Editing a minibinder against a Terrabacteria group transcriptional repressor

The target is a transcriptional repressor from the Terrabacteria group.

Target sequence, possibly a single domain: MKRNTVQKQIILEAIRKLDSHPTVDEVYEEVHELHPSISKVTVYRDLYQLADNHDIQRVMLPGELARYDTRLDHHYHFKCKVCGAIFDINADDVADEAAMDKKVEQKYGFKVDKHDVTFLGICPNCQKKLST

Starting binder: QNEEELEAEYSEEKPKEFVKEFKQIIEEEDDESAFSEIKEVLKEALKEGVKFDEEVFDEITEIIMELRFRVDPEQVEELIKILIKIFDKSDELQ

Predicted structure:
Amino acid sequence: MKRNTVQKQIILEAIRKLDSHPTVDEVYEEVHELHPSISKVTVYRDLYQLADNHDIQRVMLPGELARYDTRLDHHYHFKCKVCGAIFDINADDVADEAAMDKKVEQKYGFKVDKHDVTFLGICPNCQKKLST
Amino acid sequence: QNEEELEAEYSEEKPKEFVKEFKQIIEEEDDESAFSEIKEVLKEALKEGVKFDEEVFDEITEIIMELRFRVDPEQVEELIKILIKIFDKSDELQ
């Protein structure tokens, strides 16, 4: 197995373990804790290469650094405005994506290549804290 | 030439000069000017083949990350990508 493949697998496992849509610096801190010999530049380079190659998804949320997700299928996000946690939402659970795109095209005459949905609100944990 | 040889003999000062310059830019310039000045300095360093080691990469990355609340997230990533290119060229020249 090539060394670059091993280092990239370490980065992928860190993203999965964090389960939080980490930023590049959060990925580095996780990798560094377990693999202190891997340099910051190596982690940043390999993470950006994985994202640029579409091996991981770059998640762009308003007012956020880019975040990273090993989940590649198109989906939506929820951000808790209290704790900052980011959750996945299956688009099929909440929307007919094709109908949304078609409506925009029909009503406004645009050609839609993609859309993204991010919900902002208060997660269940934070709702419990506020109610007590 | 002798100045360049003396500076190379004391080479640990040149990378720290970039760190000092970037810290000054962040402290003294508004958000848009800070981004464009740092970008131009990094592009020139890349073009001139300036050598950055891992310590300099780490220090400059921390400074660039201080911009994360002042500029667009895409701009932060753009600066870090230029920094990575400078380091990769430095590693290739070694």

All structures and effects on binding described here come from a prediction model, and none was measured in a laboratory.

The first design, with binder edits K81→A and I84→V, is predicted to bind more loosely than the starting binder, which remains the parent sequence. In helix 4, K81 lies against target Y48 and forms a salt bridge with target D52, whereas alanine only grazes that tyrosine. I84 spans target Y44, R45 and Y48, but valine keeps just the arginine. Thinner packing may be the cost, though neither edit is isolated.

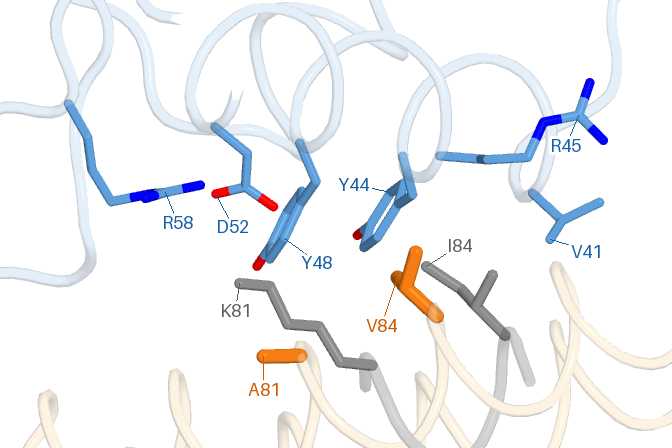
I84→V and K81→A near target Y44, R45, Y48 and D52, with old side chains gray, new ones orange and target residues blue. Here and below, any dashes link polar atoms that lie close in one sampled model; the text counts only contacts that most of the models share.

With T61→V, R68→Y, E77→R and K81→N, the predicted interface is far worse, and the model cannot place the binder reliably. The edits remove the partners of target R58 and D52, and R77 might repel target R58, but there are no dependable new contacts to check.

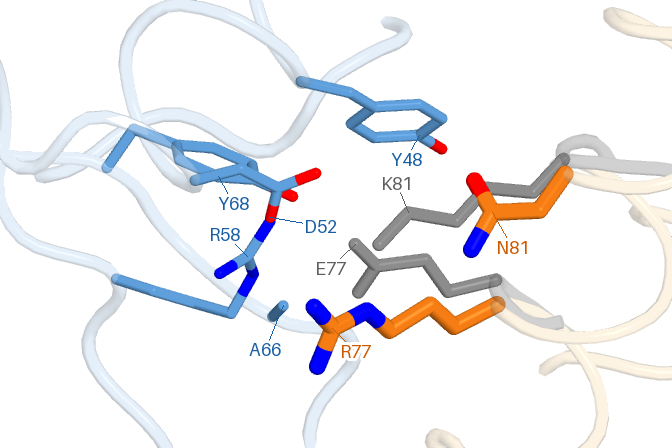
E77→R and K81→N, overlaid on the parent's pose, near target Y48, D52 and R58.

For this binder, D72→S with I80→L is predicted to hinder binding. Loop position 72 makes no lasting contact either way. I80 rests against target Y44 and Y48, while leucine only brushes them, and the salt bridges to target R58 and D52 disappear. Isoleucine's branching may fit the rings better in this background.

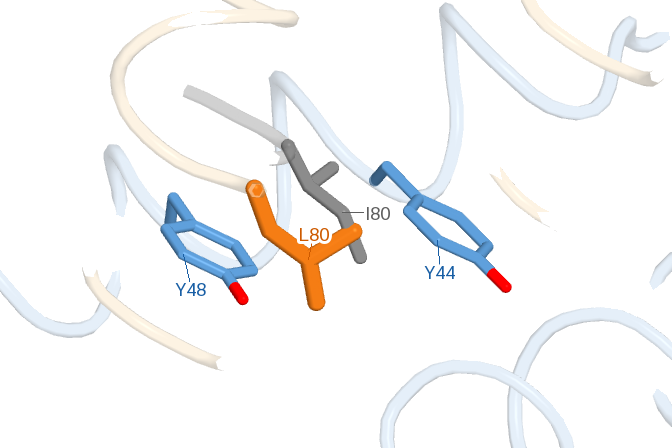
I80→L beside target Y44 and Y48.

Given T61→L and K81→P, the model expects improved binding, and both edits enter the parent sequence. In helix 3, L61 keeps threonine's contact with target Y44 and also reaches target K40, plausibly burying more nonpolar surface. P81 stays against target Y48, giving up the salt bridge to target D52 but removing a positive charge near target R58. Binder E77 also gains a hydrogen bond to target Y48. Either edit could be responsible.

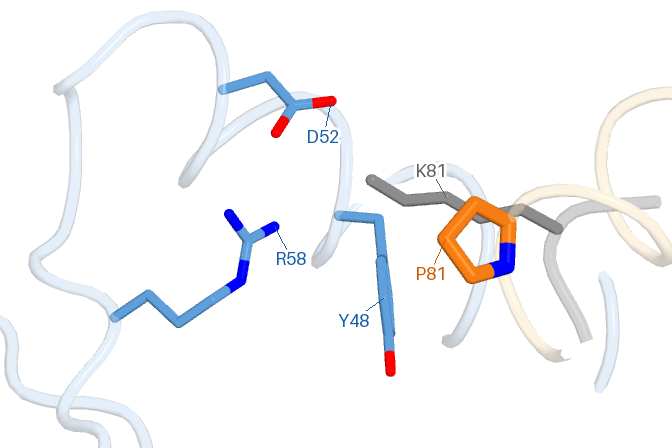
K81→P near target Y48, D52 and R58.

The design with F57→Y, L61→M, V76→Y and E77→Y is predicted to bind far more loosely, with no trustworthy placement. The parent's E77 hydrogen bonds to target Y48 and the backbone of target A66, while V76 touches target L65. Two tyrosines may crowd this area.

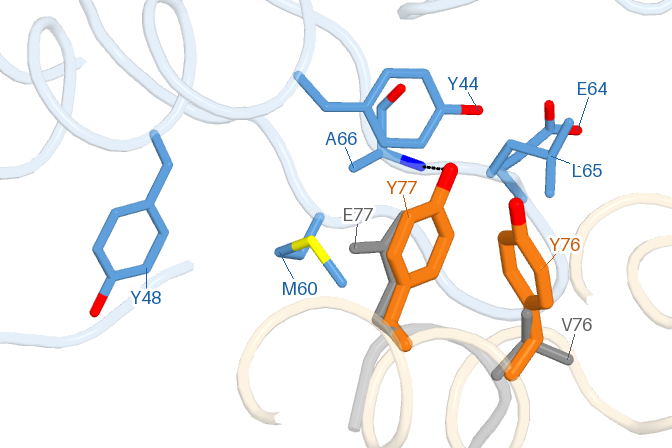
E77→Y and V76→Y near target Y48, M60, L65 and A66.

The modelled interface for E54→D with F87→L is about as good as the parent's, and the edits are not kept. Either acid at position 54 in helix 3 touches target V41. Position 87 in helix 4 shifts from target V41 to target R45, apparently an even trade.

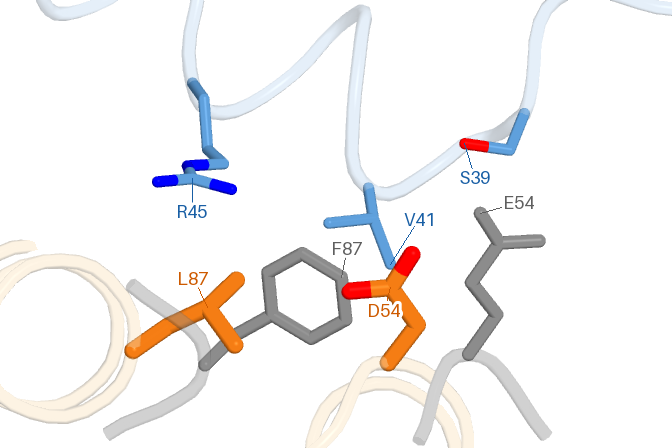
F87→L and E54→D near target S39, V41 and R45.

Together, S11→N, F57→L, F87→L and D91→E are predicted to help binding, and all four join the parent sequence. Position 11 has no stable target contact. L57 keeps target V41 but releases target Y44, L87 covers target V41 and R45, and E91 preserves a salt bridge to that arginine. Binder E54 now hydrogen bonds to target S39 and T42. The smaller leucines may let the helices settle differently, though no edit can be credited alone.

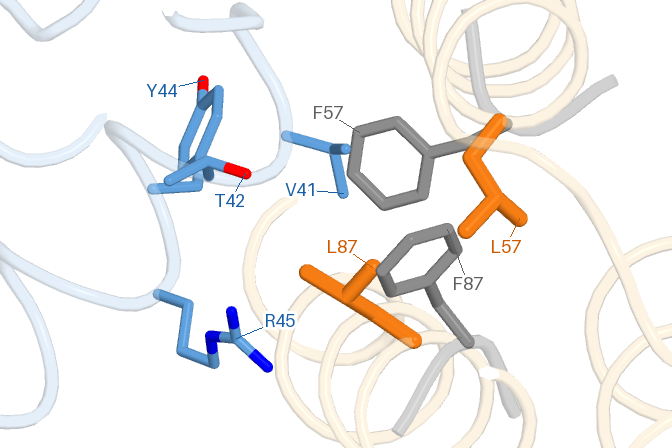
F87→L and F57→L near target V41, T42, Y44 and R45.

Given E54→D and D72→S, the model expects essentially unaltered binding, so the parent sequence stays. The shorter acid keeps the hydrogen bond to target S39 and loses the one to target T42, suggesting that bond is dispensable. Position 72 still makes no lasting contact.

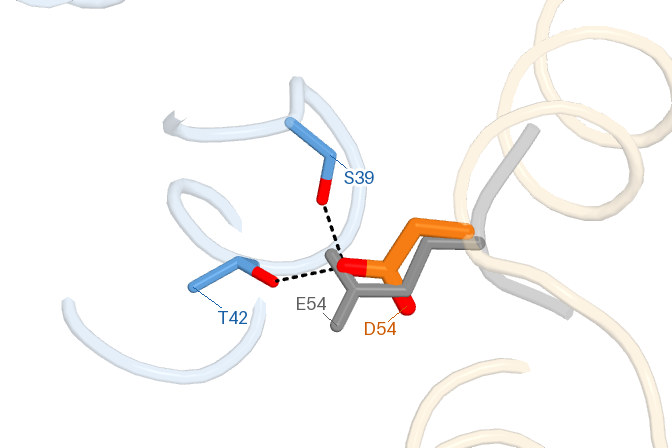
E54→D beside target S39 and T42.

The design carrying E78→A and I84→Y is predicted to be a looser binder. Position 78 has no regular partner before or after, and Y84 contacts target R45 and Y48 just as isoleucine does. The contacts do not explain the decline.

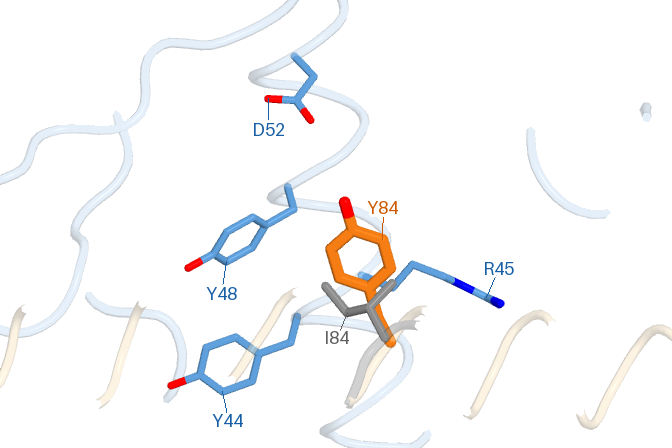
I84→Y near target Y44, R45, Y48 and D52.

For R68→E with I84→Y, the computed interface is far worse and its geometry uncertain. The parent's R68, in helix 3, leans on target L65. Since the previous design holds its pose with Y84, suspicion falls on the charge reversal, which might be unfavorable near target E64.

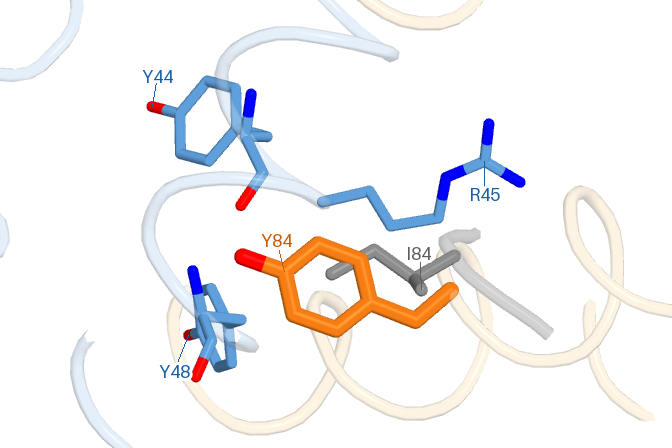
I84→Y, overlaid on the parent's pose, near target Y44, R45 and Y48.

Combining L57→I, L61→Y, L83→Y and L87→D is predicted to hinder binding severely. Contacts with target K40, V41 and Y44 persist, and D87 even forms a salt bridge with target R45, but binder E54 loses its hydrogen bonds to target S39 and T42. Placing a charge and a bulky ring against the nonpolar target V41 may outweigh the new bridge.

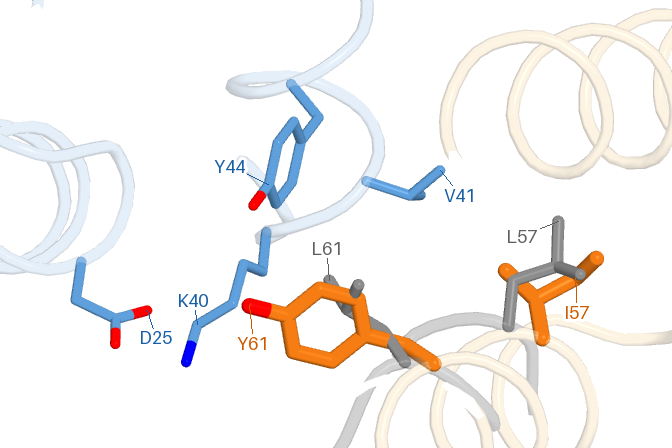
L61→Y and L57→I near target D25, K40, V41 and Y44.

Given E54→D and I84→Y, the model expects diminished binding. D54 again loses the bond to target T42, and Y84 retains target R45 and Y48. E54→D looked harmless earlier, whereas all three designs with Y84 fall behind, so the tyrosine is the likelier cause.

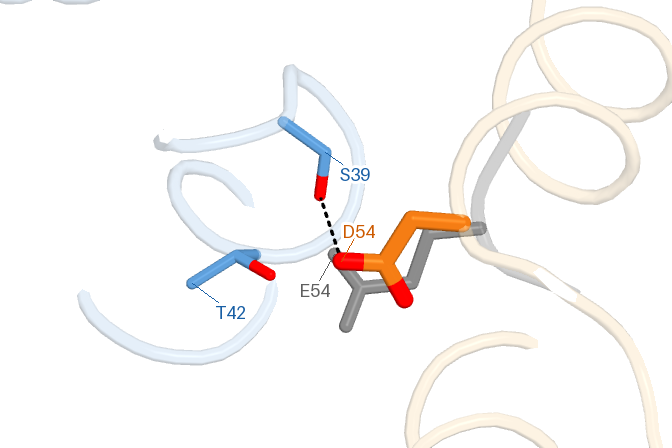
E54→D with target S39 and T42.

The design with E54→F, E77→W, I84→L and L87→S is predicted to bind far more loosely than the parent sequence, and the model settles on no clear arrangement. The edits remove the glutamates that hydrogen bond to target S39, T42, Y48 and A66, and serine offers little to cover target V41. Any of these losses could contribute.

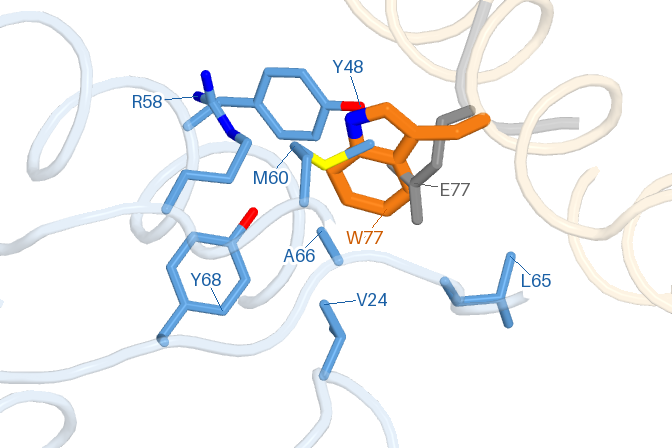
E77→W near target Y48, R58, M60, L65 and A66.

For E54→S, D58→S, R68→D and P73→N, the predicted interface is far worse, with the binder's position left in doubt. In the parent, D58 in helix 3 hydrogen bonds to the backbone of target K40 and V41, and P73 in helix 4 nestles against the target loop at G63, E64 and L65. Changing these along with E54 and R68 probably disturbs both ends of the interface at once.

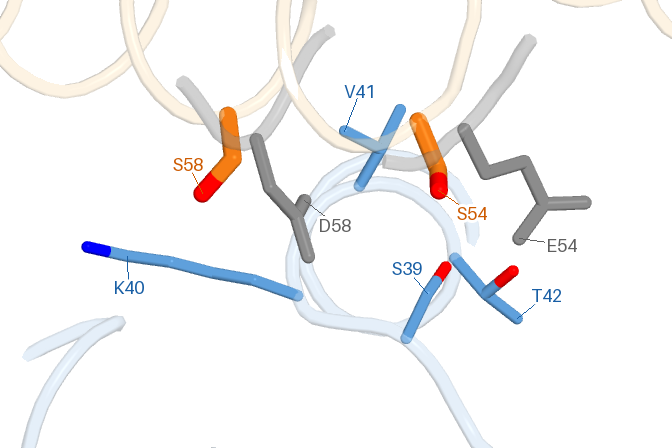
D58→S and E54→S near target S39, K40, V41 and T42.

For this binder, the set E54→K, L61→F, I80→L and I84→V is predicted to be roughly binding-neutral and is not adopted. K54 loses the hydrogen bonds to target S39 and T42, and positions 80 and 84 both let go of target Y48. However, F61 adds target V24 and V41, and V84 picks up target Y44. That packing may compensate, since I80→L and I84→V each appeared in a poorer design earlier.

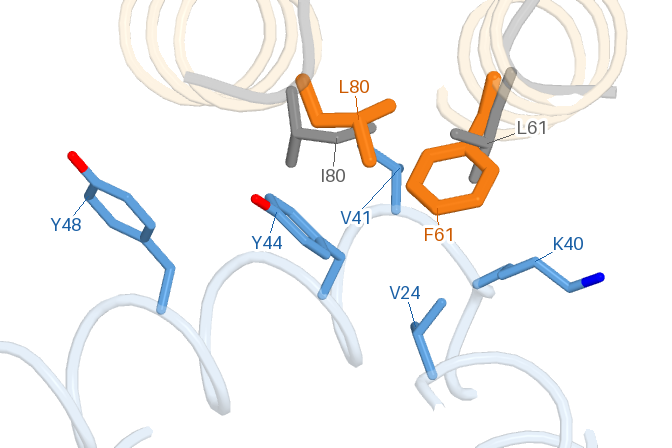
L61→F and I80→L near target V24, K40, V41, Y44 and Y48.

Given D58→K, L61→I, E77→I and D88→P, the model expects greatly diminished binding and offers no reliable complex. Three acids go together: D58 with its bonds to the target backbone, E77 with its bonds to target Y48 and A66, and D88 with its salt bridge to target R45. Proline at position 88 might also distort helix 4, but the effects cannot be separated.

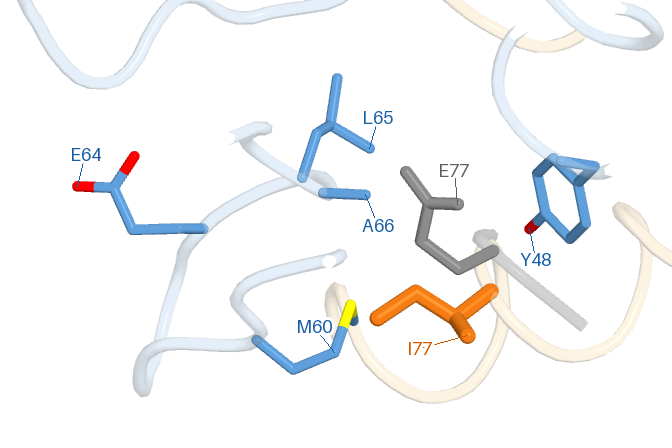
E77→I, overlaid on the parent's pose, near target Y48, M60, L65 and A66.

The design carrying L57→R, D58→E, R68→N and E74→L is predicted to be a far looser binder, and its placement is uncertain. Arginine brings a charge to where L57 meets the nonpolar target V41, and glutamate may be too long to reproduce the backbone bonds of D58. Asparagine may fall short of target L65, while E74 only skims the target loop to begin with.

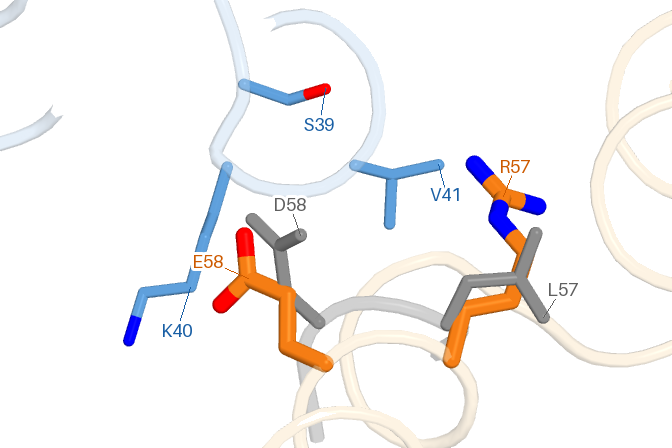
D58→E and L57→R near target S39, K40 and V41.

With P73→M and I80→K, the computed interface is far worse than the parent's. M73 still meets target G63, E64 and L65, and K80 still meets target Y44 and Y48, but binder M65 loses target Y44 and binder R68 loses target L65. Partly burying a lysine could be costly, and the longer methionine might push helix 3 away from the target.

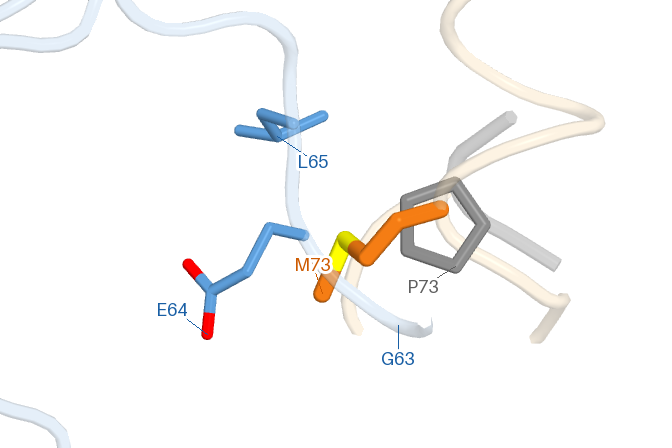
P73→M beside target G63, E64 and L65.

Pairing E77→K with L87→W is predicted to hinder binding severely, leaving no dependable structure for the complex. Lysine cannot accept hydrogen bonds as E77 can near target Y48 and A66, and tryptophan may be too large for the space L87 fills against target V41 and R45. Either could account for the drop.

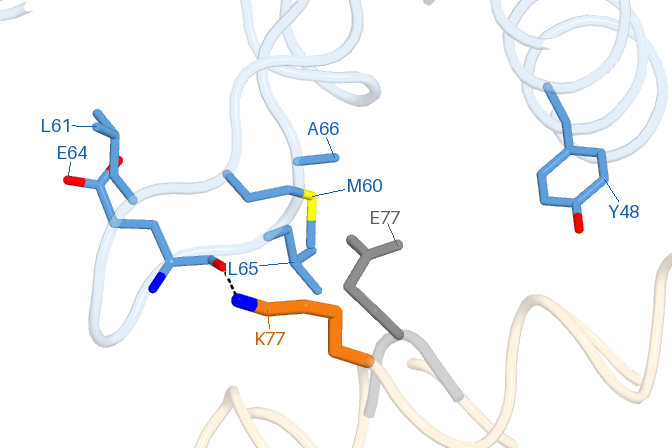
E77→K near target Y48, M60, L65 and A66.

The best design overall carries S11→N, F57→L, T61→L, K81→P, F87→L and D91→E. It is predicted to bind better than the starting binder, and the model is confident in its interface.

Final binder: QNEEELEAEYNEEKPKEFVKEFKQIIEEEDDESAFSEIKEVLKEALKEGVKFDEEVLDEILEIIMELRFRVDPEQVEELIPILIKILDKSEELQ

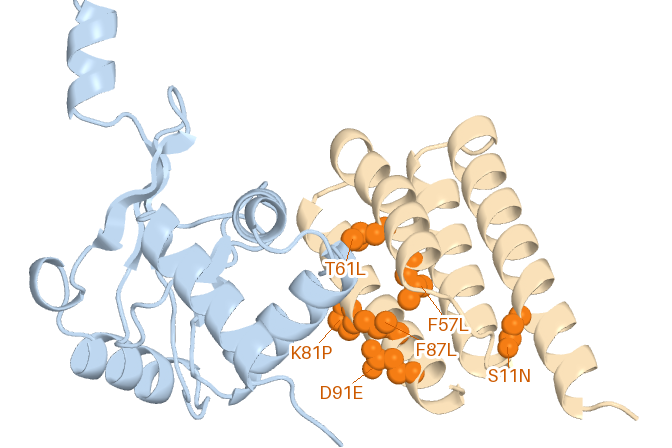
The whole final complex, with the target pale blue, the binder pale orange and side chains that differ from the start as orange spheres.

The predictions favor a nonpolar face on binder helices 3 and 4, built mostly from medium-sized aliphatic side chains. L57, L83 and L87 surround target V41, while L61, M65, I80, P81 and I84 cover target Y44 and Y48. R68, P73 and V76 meet the target loop around L65.

Around that face, the model favors acids at particular positions: D58 for the backbone of target K40 and V41, E77 for target Y48 and the backbone of A66, and D88 and E91 for target R45. Position 54 looks more forgiving, and position 61 accommodates phenylalanine in one combination.

The predictions argue against replacing D58, R68 or E77, since every design that does so loses its reliable pose. They also disfavor tyrosine at position 84 and charges at positions 57, 80 and 87. All of these edits come with others, so the evidence for the overall pattern is stronger than for any single position.